# Substitutions in a minibinder designed against YqcF

The target was the immunity protein YqcF from Bacillus subtilis.

Target sequence: MGVTQENKVIARTVLGAFGGKPKVTKYWDDNKNSSIDILSVSDQPQEGITSYSTLGLSDHSINYEVNGTPLRIEIVAAMESASDIYANVLSTCAFNIINSNFTCAPGVIFKNVISMYDQETDMKHIMFVPPFLWEEDLELLEFSNKNVTWLMALPISEGELQVAEKHGSDYLQDLLESKQIDIFDIKRESVV

Starting binder sequence: MLSFEQVKKMARKVLEKDGISEKKVKRSERLAKELFKILGVDSITESQADTLIYNLLLASLFGVPSKEFLEFMEKEFRR

Predicted starting complex, target first:
Amino acid sequence: MGVTQENKVIARTVLGAFGGKPKVTKYWDDNKNSSIDILSVSDQPQEGITSYSTLGLSDHSINYEVNGTPLRIEIVAAMESASDIYANVLSTCAFNIINSNFTCAPGVIFKNVISMYDQETDMKHIMFVPPFLWEEDLELLEFSNKNVTWLMALPISEGELQVAEKHGSDYLQDLLESKQIDIFDIKRESVV
Amino acid sequence: MLSFEQVKKMARKVLEKDGISEKKVKRSERLAKELFKILGVDSITESQADTLIYNLLLASLFGVPSKEFLEFMEKEFRR
Repeated sequence: MGVTQENKVIARTVLGAFGGKPKVTKYWDDNKNSSIDILSVSDQPQEGITSYSTLGLSDHSINYEVNGTPLRIEIVAAMESASDIYANVLSTCAFNIINSNFTCAPGVIFKNVISMYDQETDMKHIMFVPPFLWEEDLELLEFSNKNVTWLMALPISEGELQVAEKHGSDYLQDLLESKQIDIFDIKRESVV
Repeated sequence: MLSFEQVKKMARKVLEKDGISEKKVKRSERLAKELFKILGVDSITESQADTLIYNLLLASLFGVPSKEFLEFMEKEFRR
């Protein structure tokens, strides 16, 4: 059963961070071999925005340890509620980790995970960043067999990907912050 | 596949360990039973049971009305 003590603590922590009235929906990979539950809350952190978190992604390795203890992640995001694809985007990110043994850390970019659902968008990719919307609420969780933290999925454009590849993801993150991008608008303008 | 009785036991164990009151645990068991009736099934998959139990736990914590809960779960399981 996937509703473990660890995953209950994760769910309660996320809900404390988001507030609101939660729902949990299950997503399957194309082969129906793997699944991921995604918690969502409408109108959080503000009206017209939906917040999301994976539940149980941290059951899977990202091939990273700190002092001999596995460090693992759950993915969080917030996006305009009118976007009907964003939970699917997050599930694809989760399946890259679950099925394909991807590592994930701040500044890592998963390419084309948005554009596979929306061919019209310039925001094609996801970059993972510290969860700055919830930074005091999503503190590291320490369990006996793993530690769990969160990474926030942030849409980036093709041009922004190229900036990160040329100058590094830290440079891109600083640029996005200085330009005060609308992180909730999946159709926001590229900064480059 | 899990029968209603197996799901009921799983749900009770999860909710009790999280400190949910006996009254709310019994309410959750009734909601699960009603969902099986609405869907017309006598069993659900282990994956479905996990999703149901997550939603039962969260509903118990936030007092989600029974009608609202059942409508969402029916839509989710028919998706």

All structures and changes in binding described here were predicted by calculation, and none was measured.

## Round 1: S47Q

S47Q, in the binder's third helix, was disfavored by the calculation, and the starting design remained the parent. Serine had lain against target K26 and W28 and hydrogen-bonded to K26. Glutamine kept both neighbors but lost the bond, perhaps because its polar group reached too far. Some binder contacts near the target's N-terminus also disappeared.

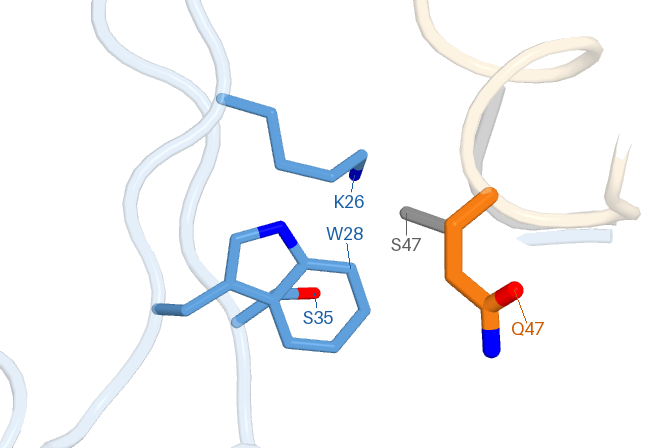
S47Q beside target K26, W28 and S35, with the old side chain in gray, the new one in orange and target residues in blue. Each close-up shows one of several predicted models, with close polar atoms joined by dashes; the text counts only contacts that most of the models share.

## Round 2: Y54I

The calculation favored Y54I, also in the third helix, and this variant became the parent. Isoleucine retained the tyrosine's contacts with target V3, V24 and L55, giving up the one with D37. Binder D50, L58 and P65 gained contacts with target G2, A11 and K21, respectively. A compact aliphatic group may have suited this hydrophobic patch and let the helix settle closer.

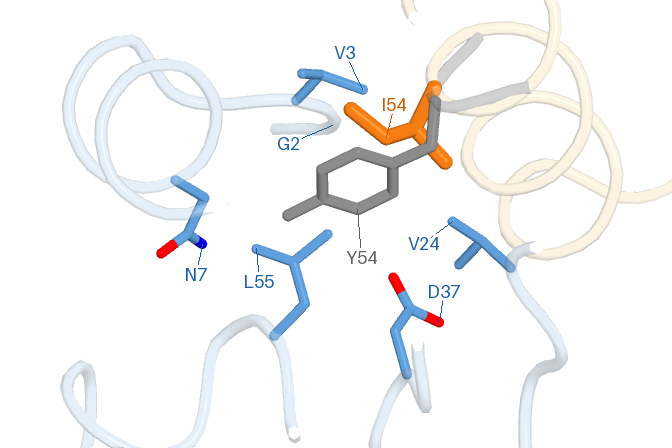
Y54I among target G2, V3, N7, V24, D37 and L55.

## Round 3: V64E and F72Y

Together, V64E and F72Y were strongly disfavored and were discarded. In the binder's fourth helix, Y72 preserved the packing against target K23 and V24 and added hydrogen bonds to V24 and T25. Binder loop residue V64 had grazed target K21 and P22, whereas glutamate found no lasting partner, and packing on target G2, V3 and A11 was lost. Either substitution could have been responsible, but extra hydrogen bonds evidently did not ensure a better prediction.

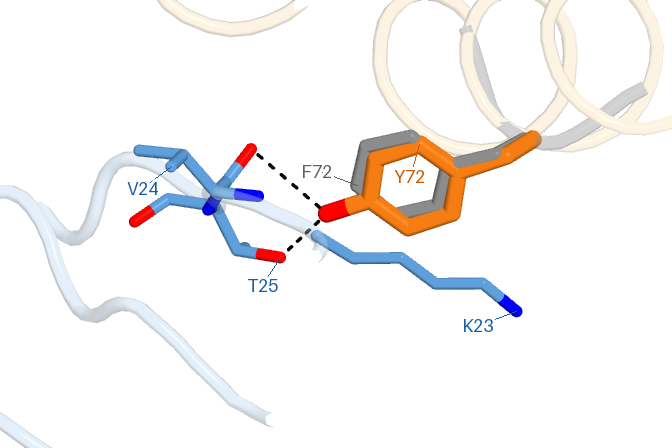
F72Y with target K23, V24 and T25.

## Round 4: I54V

I54V was disfavored, so the parent kept its isoleucine. Valine, shorter by one carbon, still touched target V24 but no longer reached V3 or L55, and neighboring binder I53 also lost target V3. Taken with round 2, this suggested a preferred size at position 54, smaller than tyrosine yet long enough to span the patch.

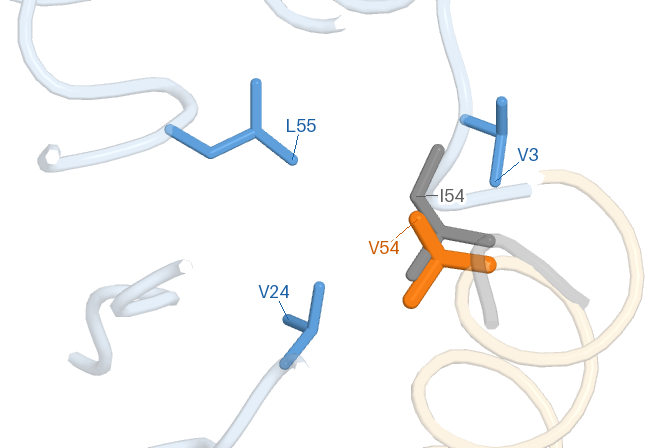
I54V with target V3, V24 and L55.

## Round 5: D50M and E76L

The calculation strongly disfavored D50M with E76L, and neither was kept. In the parent, third-helix D50 had rested against target G2, while fourth-helix E76 touched target T25 and hydrogen-bonded to the backbone of K26. Hydrophobic replacements may have been poor partners for these polar backbone sites. The variant could not be placed reliably on the target, however, so its contacts offered no explanation.

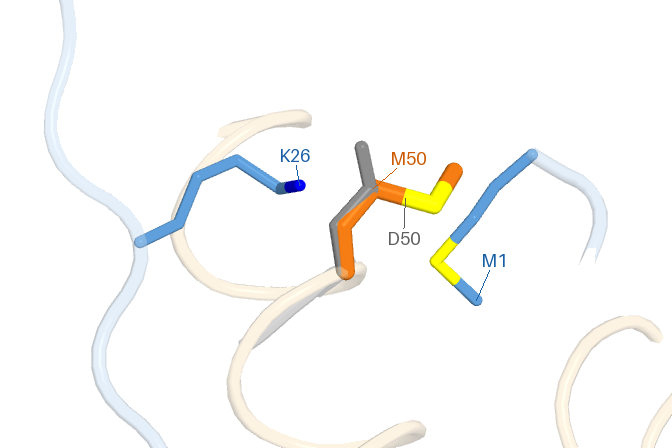
D50M with target M1 and K26, the old binder superimposed on the new pose.

## Round 6: D50N and G63W

D50N combined with G63W was disfavored, leaving the parent unchanged. Binder N50 stayed against target G2 and hydrogen-bonded to the backbone of M1. In the binder loop, G63 had only brushed target K21, and tryptophan made no stable contact despite its bulk. Binder I54 and L58 lost target V3 and L15, respectively. These hydrophobic losses may have outweighed gains elsewhere, although they could not be assigned to one substitution.

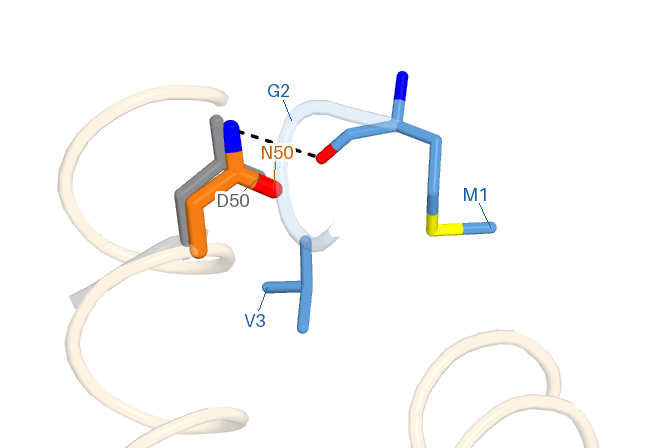
D50N beside target M1, G2 and V3.

## Round 7: L57W and F62T

L57W and F62T, both in the third helix, were strongly favored, and the pair was carried forward. Where leucine had touched only target K8, tryptophan extended along the target helix over K8, A11 and R12. Its broad ring plausibly covered the small alanine and the aliphatic stems of the two basic residues. Threonine maintained the phenylalanine's contacts with target L15 and P22. This round alone did not separate the two contributions.

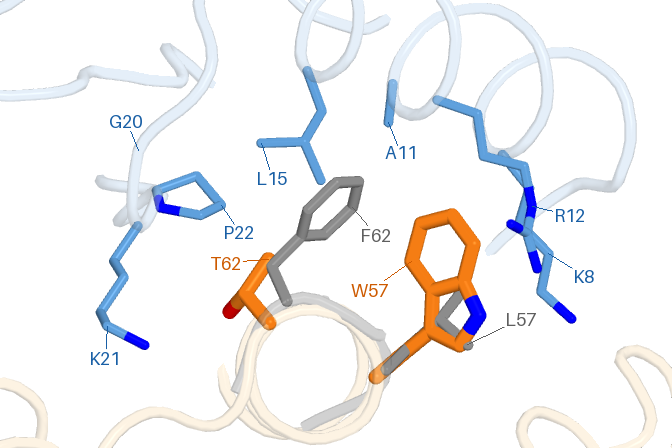
L57W and F62T with target K8, A11, R12, L15, G20, K21 and P22.

## Round 8: D18E

The calculation was essentially indifferent to D18E, in the binder's first helix, and it was not adopted. Both acids formed salt bridges with target K8 and R12. Glutamate added a backbone hydrogen bond with R12, while binder V14 and K17 lost contacts. The negative charge appeared to matter more here than side-chain length.

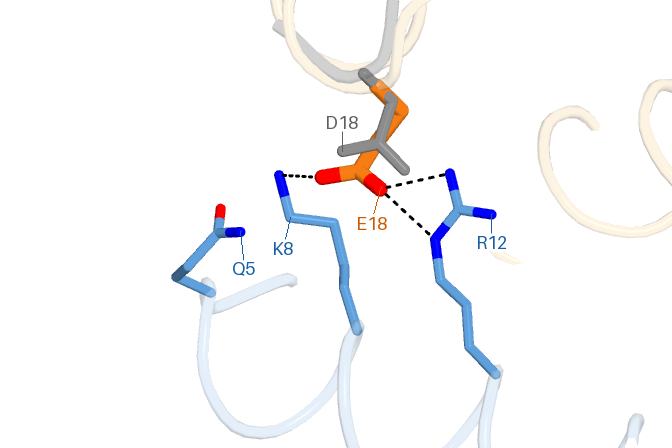
D18E with target Q5, K8 and R12.

## Round 9: K17E and V64M

K17E with V64M was favored and gave the next parent. In the first helix, K17 had packed against target Q5, whereas glutamate only skimmed Q5 and K8. In the binder loop, methionine kept the valine's contact with target K21 and also reached K23, and binder T62, P65 and E68 gained packing on these lysines. The longer side chain may have filled out this edge of the interface, while the charge reversal may have eased repulsion near target K8. Neither was tested alone.

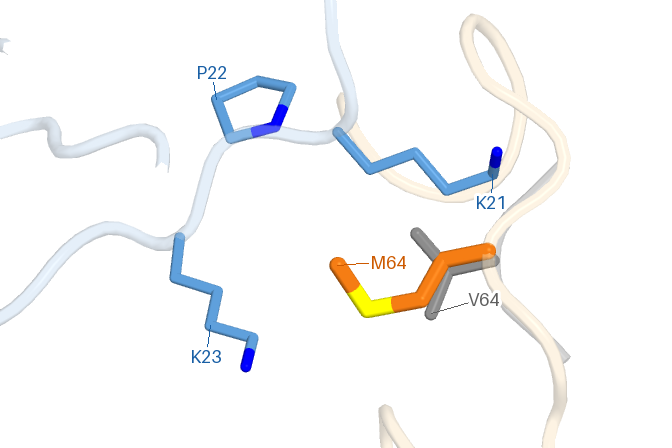
V64M beside target K21, P22 and K23.

## Round 10: D18E and T62S

The pair D18E and T62S was neither favored nor disfavored, and the parent stood. Binder E18 kept the salt bridge to target R12 and added one to K8. Binder S62, lacking the threonine's methyl group, held target K21 but lost L15 and P22. A gain and a loss may have cancelled, or both changes may have mattered little, as D18E alone had earlier.

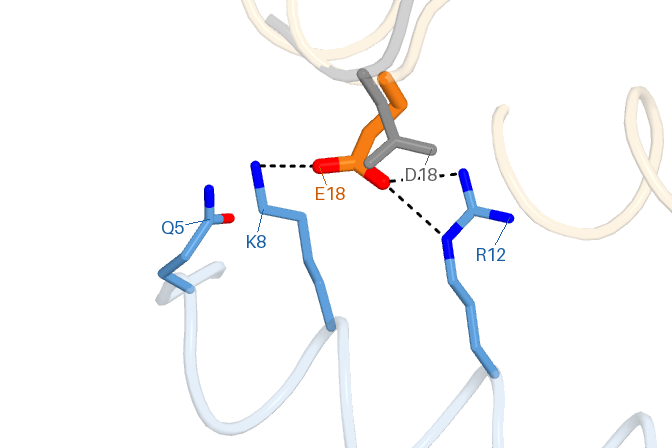
D18E near target Q5, K8 and R12.

## Round 11: E17W

E17W left predicted binding about the same and was not retained. Tryptophan packed against target Q5 and hydrogen-bonded to it, where glutamate had made only glancing contact. The added contacts did not account for the flat result, though they may have been too exposed to contribute much.

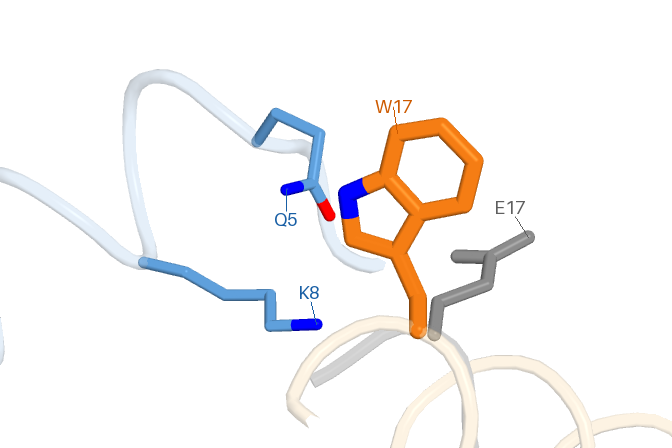
E17W with target Q5 and K8.

## Round 12: V14W and I54Y

V14W and I54Y were strongly disfavored as a pair and were dropped. Binder V14, in the first helix, and I54 had both packed against target V3, with I54 also touching V24. The variant adopted a different pose, in which W14 met target Q5 and K8 and Y54 met target T4, N7 and K8. Two large rings probably could not fit around target V3, although their separate effects were unresolved.

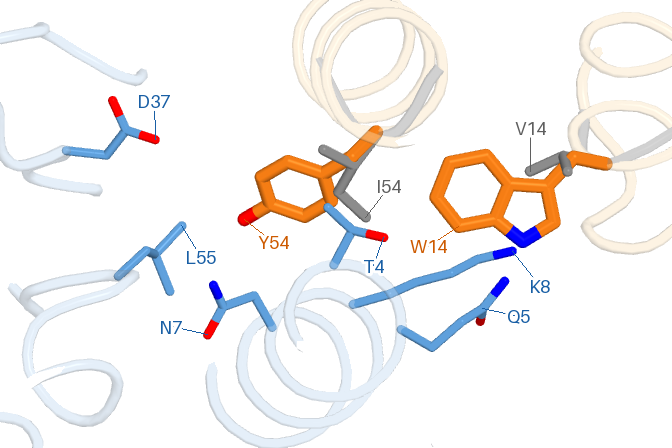
V14W and I54Y with target T4, Q5, N7, K8, D37 and L55, the old binder superimposed on the new pose.

## Round 13: W57Q

The calculation strongly disfavored W57Q, and tryptophan stayed. Glutamine touched target K8 but not A11 or R12, and binder V14 and D50 lost contacts too. Leucine had likewise reached only K8. This single substitution therefore supported the inference that the ring's coverage of the target helix lay behind much of the gain in round 7.

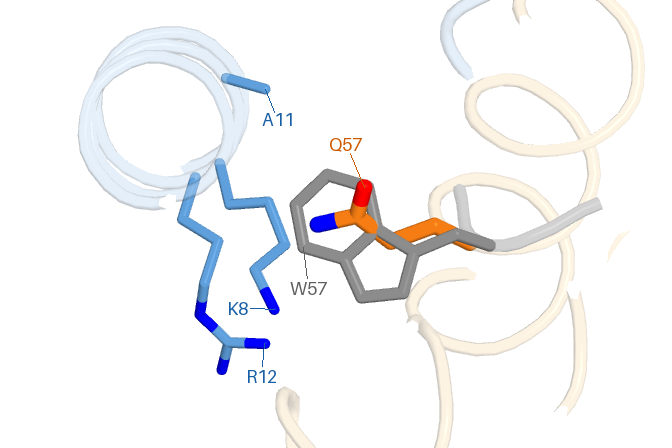
W57Q with target K8, A11 and R12.

## Round 14: V14Q and F72I

V14Q with F72I was disfavored, and the parent was retained. Binder Q14 added a hydrogen bond to target K8 but gave up the valine's packing on V3. Binder I72 touched target K23 without reaching V24 as phenylalanine had. Each substitution thus removed a contact with a target valine, and either loss could have explained the outcome.

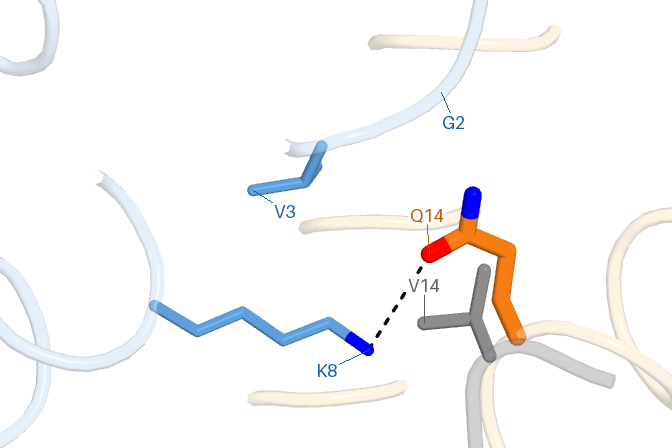
V14Q with target G2, V3 and K8.

## The design carrying K17E, Y54I, L57W, F62T and V64M

The best design overall came from round 9, and the calculation strongly favored it over the start. Its interface was predicted with confidence.

Final binder sequence: MLSFEQVKKMARKVLEEDGISEKKVKRSERLAKELFKILGVDSITESQADTLIINLWLASLTGMPSKEFLEFMEKEFRR

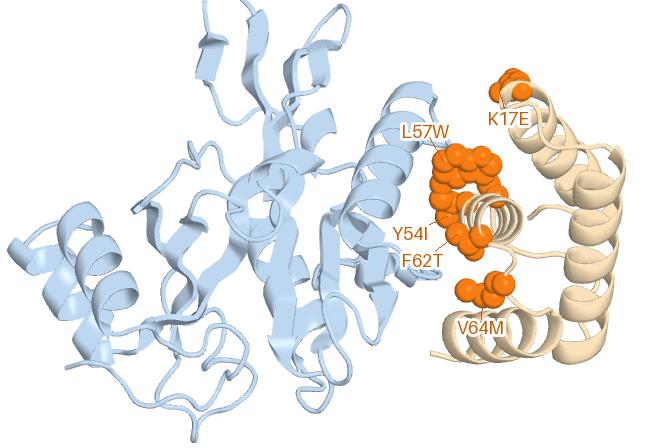
The final complex, with the target in pale blue, the binder in pale orange and side chains that differ from the start as orange spheres.

## What the predictions favored against YqcF

The clearest preferences lay in the binder's third helix. The predictions favored tryptophan at position 57, spread across target K8, A11 and R12, and a medium-sized aliphatic residue, isoleucine, at position 54 between target V3 and V24. Binder V14 and F72 flanked those same valines, although the case for keeping them rested on paired substitutions.

Around this core, the favored design had a small serine at position 47 beside target K26 and an acid at position 18 facing target R12, where aspartate and glutamate served about equally. Binder D50, N55, E76 and R79 supplied hydrogen bonds to the target backbone. Threonine at position 62, methionine at 64 along target K21 and K23, and glutamate at 17 each arrived in a favored pair, and position 17 also tolerated tryptophan.

The predictions argued against shrinking binder position 54 or 57, placing large aromatics at both 14 and 54, and making 50 and 76 hydrophobic together. Variants that gained hydrogen bonds while losing hydrophobic packing were repeatedly disfavored or no better than their parent.